# Fitting an antibody to an FeS cluster biogenesis domain

How do you grip a surface that is greasy, charged and lined with backbone, all at once? That is the problem posed by our target, an FeS cluster biogenesis domain-containing protein from the Bacteroidota/Chlorobiota group. At this site, hydrophobic side chains lie among arginines, lysines and acidic residues, and any polar group we bury needs a partner to replace its water.

Here is the target: MNKFLPLEITSLALQEIKNIKQNKGIPAEYALRIGIRGGGCSASYLIGFDKPKPSDETYEIEDLQILIDKKHLMYLIDLQVDFEETSEGRGFTFTKKTK

And here is our starting antibody Fv: VH: QVQLVQSGAEVKKPGASVKVSCKASGYDFTFQEIHWVRQAPGQGLEWMGYIGHMQNETKYNEKFKGKATMTSDTSASTAYMELSSLRSDDTAVYYCARNFGIFSGLEYWGQGTTVTVSS VL: DIVMTQSPSTLSASVGDRVTITCKASQSVDDDLAWYQQKPGKAPKLLISDATELQSGVPSRFSGSGSGTEFTLTISSLQPDDFATYFCQQSYSVPFTFGQGTKLEIK

Predicted complex (target, then binder):
């Protein structure tokens, strides 16, 4: 049974994640974690490579393993993960779709 | 193998500035947070801030806003921390440290840079 | 800021003893708690992440337990190499505060 990822990763972001994992020496036991740090309205979205832990839900998109801690899941619903390159810098960005 | 090598010890007068460097080797520098931690003589550890390269984001402990400026040069795999308007109570060992997983704690530490501020 | 309070501040023990160090948080930090060992003149060394996860290369006599606001580091049979200062750190909320440290001394 396939689990459905509760957030969207744009094609650009997905390609950048794959390039990083392929080309940058990330150990095989590490997967991409999307999560939240902090509490309340000052919380921040985070992305990085990490080892699986028992509290994670694990997802797969185009052979990329995604880890989301169950305690973070509700805060990540309808999130879009994108990637930007500007003259001021490059990085992953997070946008919440409001309904 | 991940290694963090910091710049050498500094002796400064009050009012001066210092820039500490932290050069990373091993895994790609650009995918992890680089944290700065200080330890005053005979004291505990104090978290100063981090720079997170995947989100292009810098977070400071409010105590050090205006005192510390954290930057990086990803082409040189080097992080920097500049301390301005030095005072004698800025005397400490300053560590850079790095996680590999974003919630996994600080796995790799530099050797520390001693900054001494004396008149 | 989340205040991390360690107890005891100093602990005297003999080789072979079971040693317990406690870390209390002023509010819940879930399991976002790390333990470090530091020897004089050296950088800290990560022992435990996520409250209970033993790091690679750390002896199995070290263990961590707890969640929320109260955490424990245990050394099941103290060895000479274990005399050091121990710190907890929360990574739940910026600033990522450390406990004040526990110095473990030979009796």

I mark the antibody's heavy and light chains H: and L:, and unprefixed residues belong to the target. Numbering runs sequentially along each chain. Every structure and outcome here is computed, with no experiment to confirm it. Each round makes mutations in the baseline, our best design so far.

## Round 1: H:tyrosine 50 to tryptophan, L:phenylalanine 96 to tyrosine

Given these mutations, the antibody will likely bind far worse. In the baseline, H:Tyr50 hydrogen-bonds to Arg37 while L:Phe96 rests against it. Larger rings might crowd that arginine, but the variant cannot be placed reliably, so that is a guess. We keep the starting design.

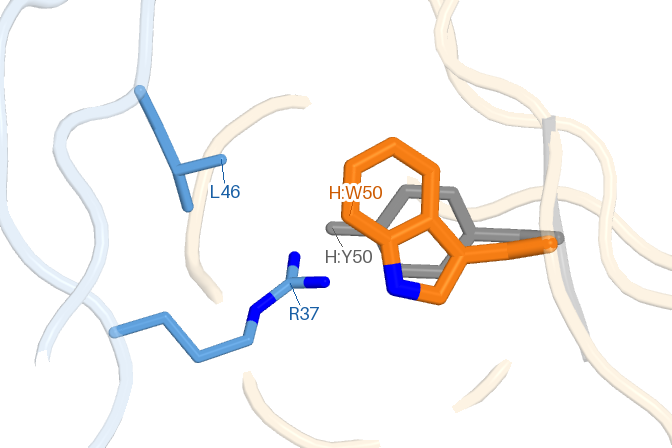
H:tyrosine 50 to tryptophan beside Arg37 and Leu46, with the old side chain gray, the new one orange and target residues blue. Throughout, dashed lines are the polar contacts of just the one model drawn; the discussion ignores those that don't recur across predictions.

## Round 2: H:glycine 101 to arginine, H:glutamate 107 to glycine

The predicted consequence for binding is a loss. In CDR-H3, H:Gly101 only grazes the target. Arginine adds a salt bridge to Asp50, but approaches positively charged Lys53, and neighboring H:Phe100 loses Pro27 and Tyr30. Those costs may outweigh the bridge. Position H:107 makes no steady contact either way.

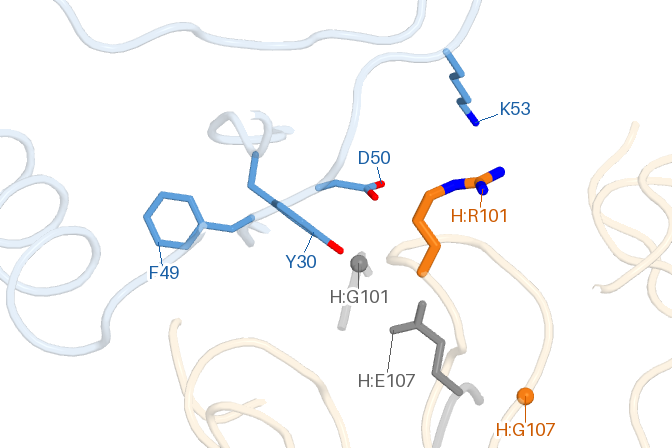
H:glycine 101 to arginine and H:glutamate 107 to glycine, with Asp50 and Lys53.

## Round 3: H:phenylalanine 31 to valine, H:phenylalanine 100 to tyrosine

Introduce this pair and you get an improvement in predicted binding. In CDR-H1, the smaller H:Val31 keeps Lys24 and trades Ile20 for Ile26. H:Tyr100 keeps Pro27 and Tyr30 but releases Ile26, which H:Tyr27 now also reaches. Repacking around this target loop may explain the gain, though neither mutation can claim it alone. Both enter the baseline.

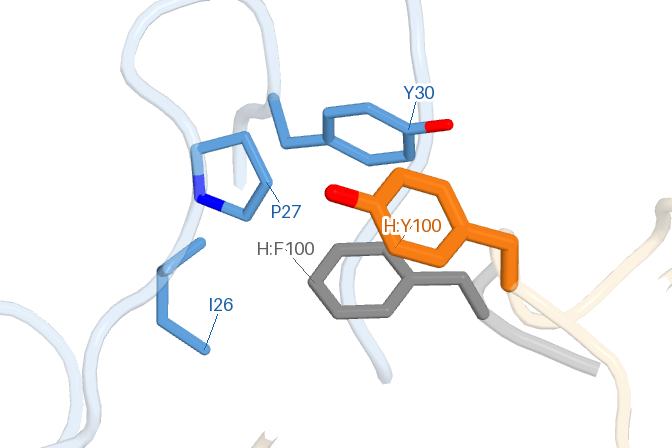
H:phenylalanine 100 to tyrosine beside Ile26, Pro27 and Tyr30.

## Round 4: H:isoleucine 102 to leucine, L:tyrosine 92 to phenylalanine

This variant should bind more tightly than the baseline. H:Leu102 retains contact with Arg33 and Gly48, and its backbone still bonds to Arg37 and Phe49. It also reaches Leu46, Ile47 and Asp50, perhaps because leucine branches farther from the backbone. In CDR-L3, L:Phe92 keeps the backbone bond to Gly38, which needs no ring hydroxyl. We carry both forward.

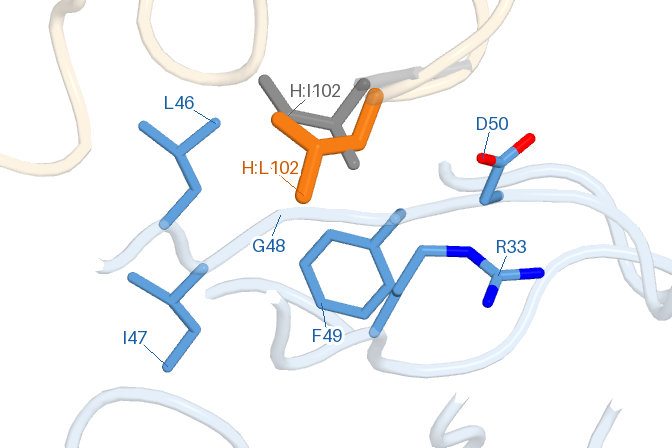
H:isoleucine 102 to leucine among Arg33, Leu46, Ile47 and Asp50.

## Round 5: H:glutamine 32 to phenylalanine, L:serine 91 to tyrosine

Modelled with the target, this variant seems to bind about equally well. H:Gln32 has no steady partner, whereas phenylalanine meets Tyr30. But H:Tyr100 gives up its packing against Pro27 and Tyr30 for other contacts, so this looks like an even trade. Position H:91 only skims Arg37 either way. The baseline stands.

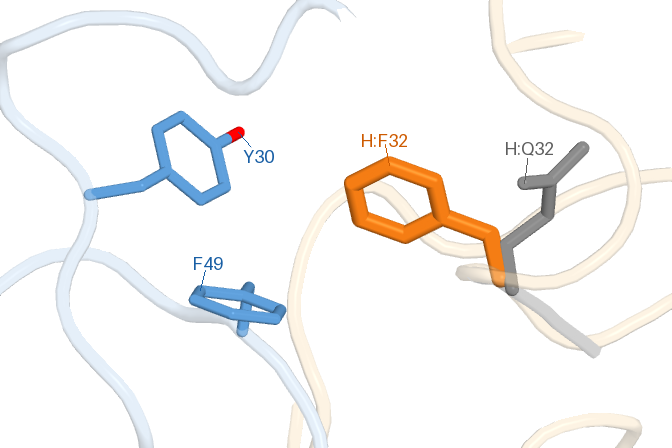
H:glutamine 32 to phenylalanine near Tyr30 and Phe49.

## Round 6: H:glycine 52 to serine, H:phenylalanine 103 to threonine

In the prediction, this pair seems to hurt binding. H:Phe103 lies against Arg33, Gly35, Ile36, Arg37, Leu46 and His72, a setting suited to a broad, flat ring. Threonine merely brushes Asp50, and H:Leu102 loses its backbone bond to Phe49. Position H:52 has no steady contact, though replacing glycine could restrict CDR-H2.

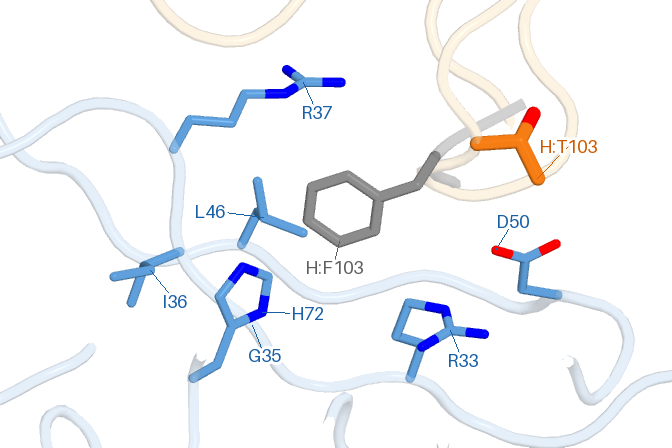
H:phenylalanine 103 to threonine with Arg33, Arg37, Asp50 and His72.

## Round 7: H:phenylalanine 103 to threonine, L:glutamine 55 to methionine

If the antibody takes these mutations, it will likely bind far worse. This time H:Thr103 exchanges the ring's contacts for Lys53, and H:Gln55 loses Leu46 and its bond to Ile47. Position L:55, in CDR-L2, has no lasting target contact before or after, so its share is unclear.

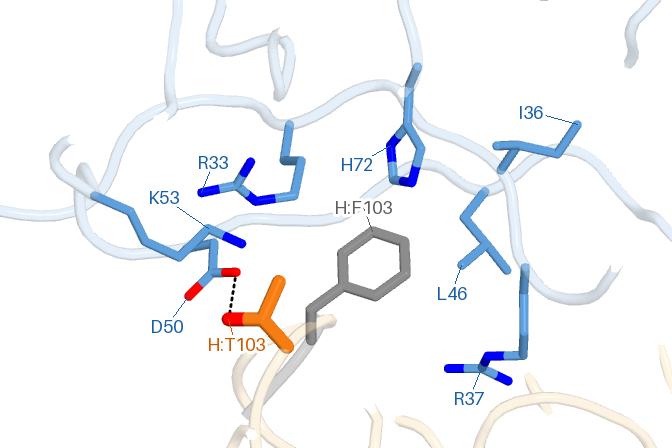
H:phenylalanine 103 to threonine with Arg37, Leu46 and Lys53.

## Round 8: H:glutamate 57 to histidine, H:serine 104 to asparagine

For complex formation, the computed result is a loss. H:Ser104 just reaches Asp50, and asparagine hydrogen-bonds to it. Meanwhile, the backbones of H:Leu102 and H:Phe103 lose their bonds to Phe49 and Asp50, suggesting that the new bond unsettles the loop. H:His57 also drops glutamate's faint contact with Leu46.

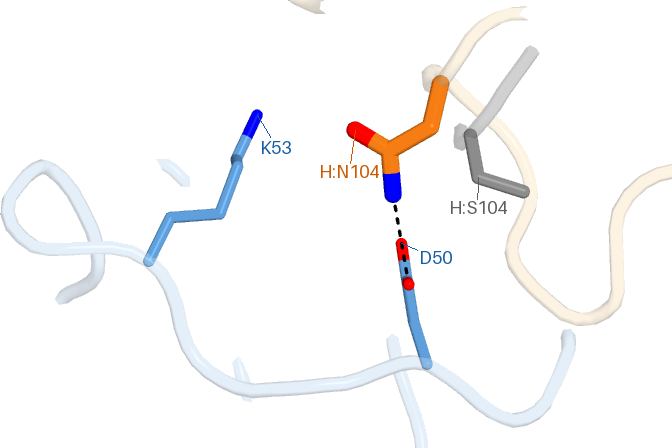
H:serine 104 to asparagine near Asp50 and Lys53.

## Round 9: H:methionine 54 to isoleucine, L:phenylalanine 92 to tyrosine

Make these changes and predicted binding declines steeply. In CDR-H2, H:Met54 nestles among the target's Ile20, Ile47 and Phe92, pairing backbones with the last. Isoleucine loses Ile20 and that bond, plausibly because it is shorter and branches early. The restored L:Tyr92 still bonds to Gly38, but it undoes part of round 4 and may contribute.

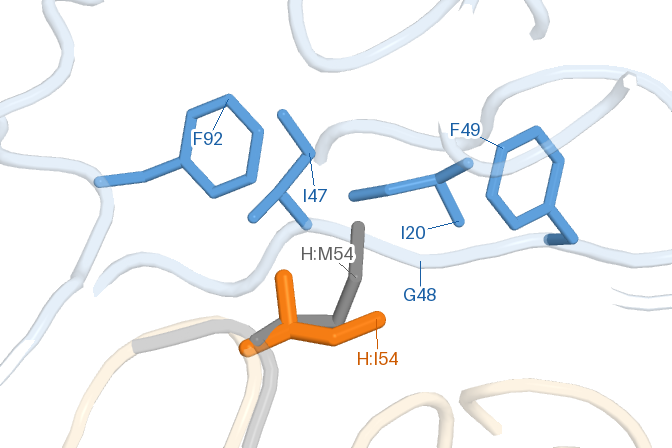
H:methionine 54 to isoleucine among the target's Ile20, Ile47 and Phe92.

## Round 10: H:tyrosine 27 to isoleucine, H:phenylalanine 103 to leucine

This variant should bind much less tightly than the baseline. H:Ile27 loses the tyrosine's contact with Ile26, and H:Leu103 leaves the ring's site for Asp50. The bond from H:Tyr50 to Arg37 disappears too. Hydrophobicity alone apparently cannot replace this pair of aromatics.

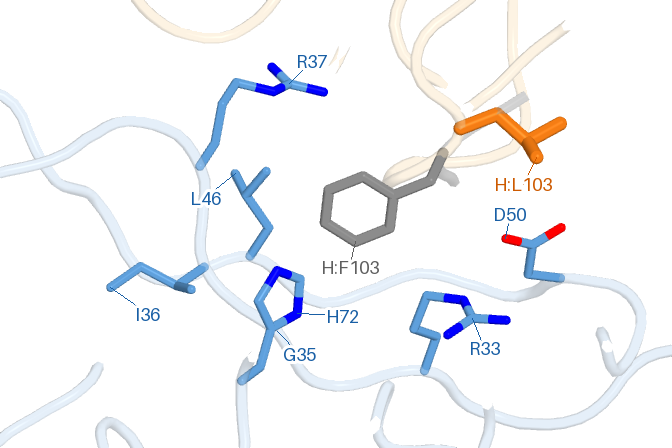
H:phenylalanine 103 to leucine with Arg33, Arg37, Asp50 and His72.

## Round 11: H:lysine 59 to leucine, H:leucine 102 to glutamine

In the modelled complex, this looks like a far weaker binder. H:Leu59 cannot make lysine's hydrogen bond to Ser44. H:Gln102 loses leucine's packing and backbone bonds, only grazing Arg33 and Lys53. A polar amide probably suits the patch around Leu46 and Ile47 poorly.

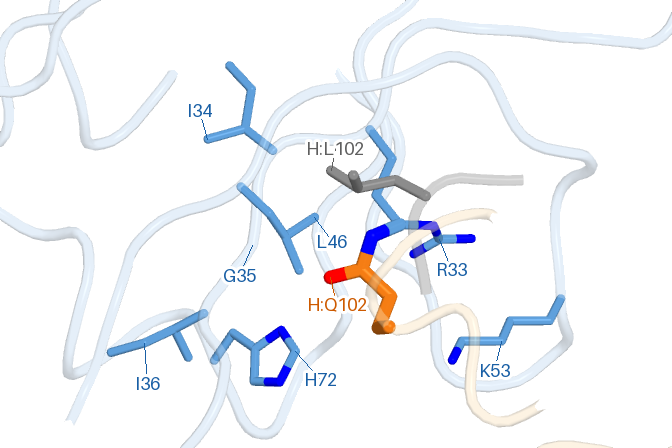
H:leucine 102 to glutamine near Arg33, Leu46 and Lys53, with the old binder laid onto the new pose.

## Round 12: H:glutamate 33 to threonine, H:glycine 101 to asparagine

These mutations seem to hurt predicted binding. Neutral H:Thr33 gives up the salt bridge to Arg37. H:Asn101 gains a hydrogen bond to Asp50, but H:Leu102 loses Arg33, Asp50 and its bond to Phe49. As in round 2, a side chain at H:101 comes with a neighbor losing contacts.

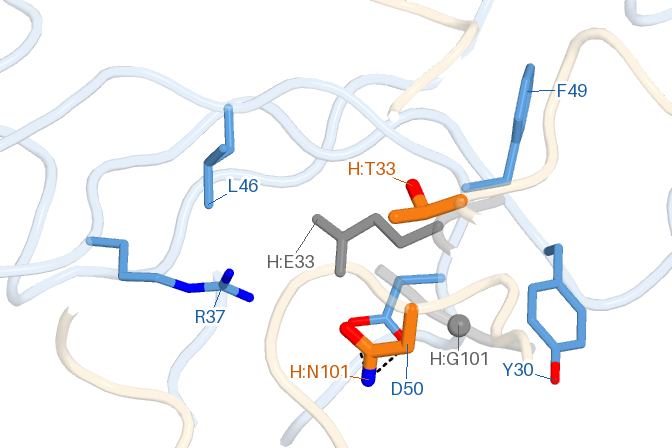
H:glycine 101 to asparagine and H:glutamate 33 to threonine, with Arg37, Phe49 and Asp50.

## Round 13: H:glutamate 57 to threonine, H:leucine 102 to isoleucine

Given this pair, the antibody will likely bind much as before. H:Thr57 sheds a marginal contact with Leu46. H:Ile102 loses leucine's extra reach but keeps Arg33, Gly48 and the backbone bonds. So we should hesitate to credit leucine alone for round 4. The baseline stays.

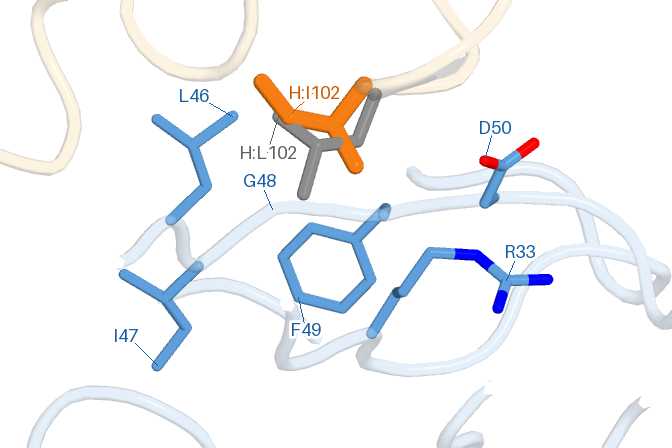
H:leucine 102 to isoleucine beside Arg33, Gly48 and Phe49.

## Round 14: H:aspartate 28 to glutamate, H:methionine 54 to glutamine

The expected consequence is a large loss of binding. Glutamate lengthens the acid that pairs with Lys24, and glutamine puts an amide where methionine meets Ile20, Ile47 and the target's Phe92. Burying that amide could be costly, but there is no trustworthy model of this complex to check.

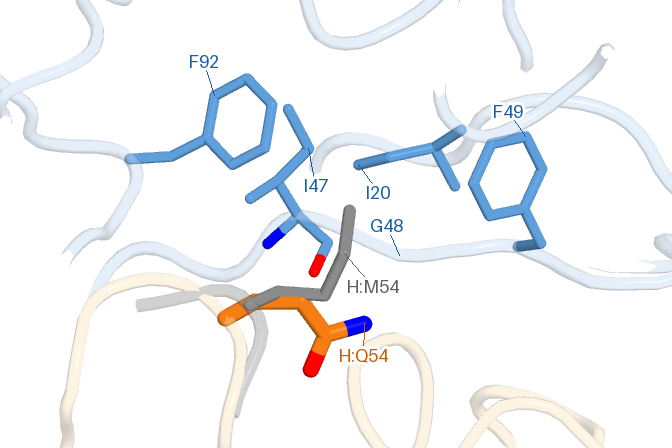
H:methionine 54 to glutamine near the target's Ile20, Ile47 and Phe92, with the variant laid onto the earlier pose.

## Round 15: H:leucine 102 to valine, H:phenylalanine 103 to asparagine

Introduce these together and you get a decline in computed binding. The shorter H:Val102 keeps Arg33 and Leu46 but loses its backbone bonds. H:Asn103 replaces the ring's broad contact with a hydrogen bond to Arg37, apparently too little compensation.

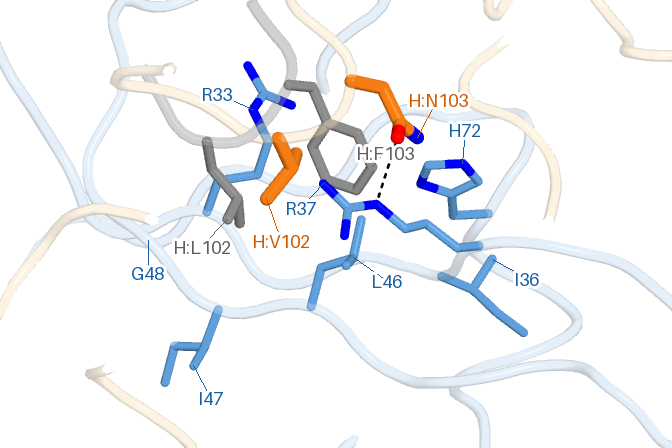
H:leucine 102 to valine and H:phenylalanine 103 to asparagine, with Arg33, Arg37 and Leu46.

## Round 16: H:asparagine 99 to tyrosine, H:glycine 101 to threonine

This variant is expected to bind far less tightly. H:Tyr99, like asparagine, hardly reaches Arg37. H:Thr101 presses against Tyr30 and Asp50, which glycine only skims, while H:Met54 loses Ile20 and H:Gln55 loses Tyr45 and Leu46. Added bulk in CDR-H3 may shift CDR-H2 out of place.

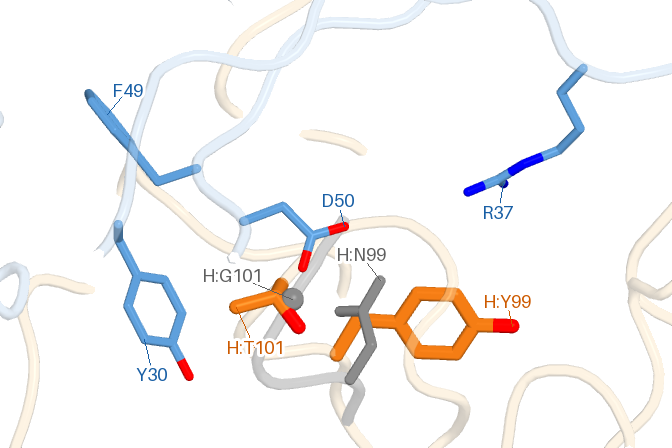
H:glycine 101 to threonine and H:asparagine 99 to tyrosine, with Tyr30, Arg37 and Asp50.

## Round 17: H:phenylalanine 103 to threonine, L:aspartate 31 to asparagine

Modelled in complex, this variant seems to bind about as well as the baseline. The ring's packing goes, as does the salt bridge from L:Asp31 in CDR-L1 to Lys71. Here, though, H:Thr103 keeps the backbone bond to Asp50 and adds side-chain bonds to Asp50 and Lys53, which may compensate. The contacts do not explain why threonine settles differently in rounds 6 and 7. We keep the baseline.

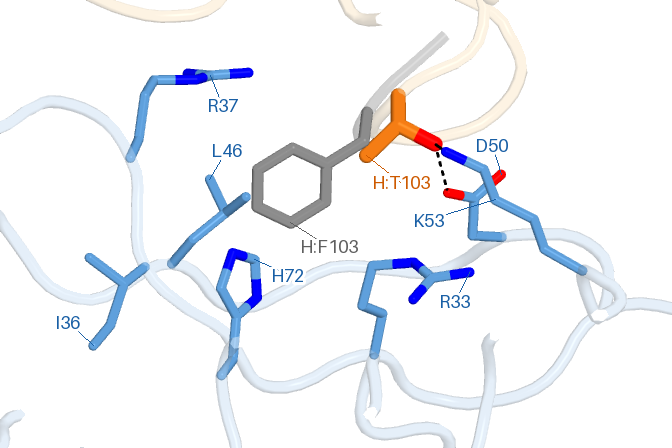
H:phenylalanine 103 to threonine with Arg37, Asp50 and Lys53.

## What this target wants

The best design comes from round 4 and is predicted to bind far better than the start, with a confidently modelled interface. It carries H:phenylalanine 31 to valine, H:phenylalanine 100 to tyrosine, H:isoleucine 102 to leucine and L:tyrosine 92 to phenylalanine.

Here is its sequence: VH: QVQLVQSGAEVKKPGASVKVSCKASGYDFTVQEIHWVRQAPGQGLEWMGYIGHMQNETKYNEKFKGKATMTSDTSASTAYMELSSLRSDDTAVYYCARNYGLFSGLEYWGQGTTVTVSS VL: DIVMTQSPSTLSASVGDRVTITCKASQSVDDDLAWYQQKPGKAPKLLISDATELQSGVPSRFSGSGSGTEFTLTISSLQPDDFATYFCQQSFSVPFTFGQGTKLEIK

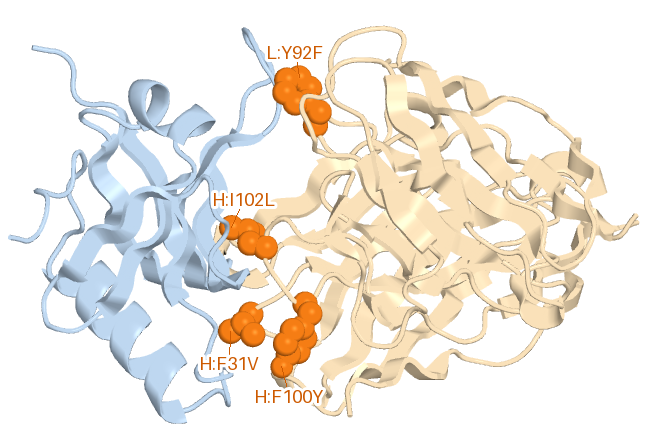
The whole final complex, target pale blue and binder pale orange, with side chains that differ from the start as orange spheres.

Because the mutations come in pairs, lessons about single positions are inferences. In CDR-H3, the predictions favor glycine at H:101, then leucine or isoleucine at H:102 with its backbone bonded to Arg37 and Phe49. Phenylalanine is the dependable choice at H:103, although threonine holds level in one setting.

Around that loop, they favor methionine at H:54 for the hydrophobic patch, with H:Gln55 bonding to the nearby strand, and H:Glu33, H:Tyr50 and L:Phe96 surrounding Arg37. Toward the edges, they favor H:Tyr27, H:Val31 and H:Tyr100 along the Ile26 loop, and L:Phe92 beside Gly38. Aspartates meet Lys24 and Lys71, though L:Asp31 may be dispensable.

They argue against polar side chains at H:54 and H:102, extra bulk at H:101, and enlarging the rings at H:50 and L:96 together. Above all, be wary of a new bond to Asp50 that costs the neighboring residues their contacts.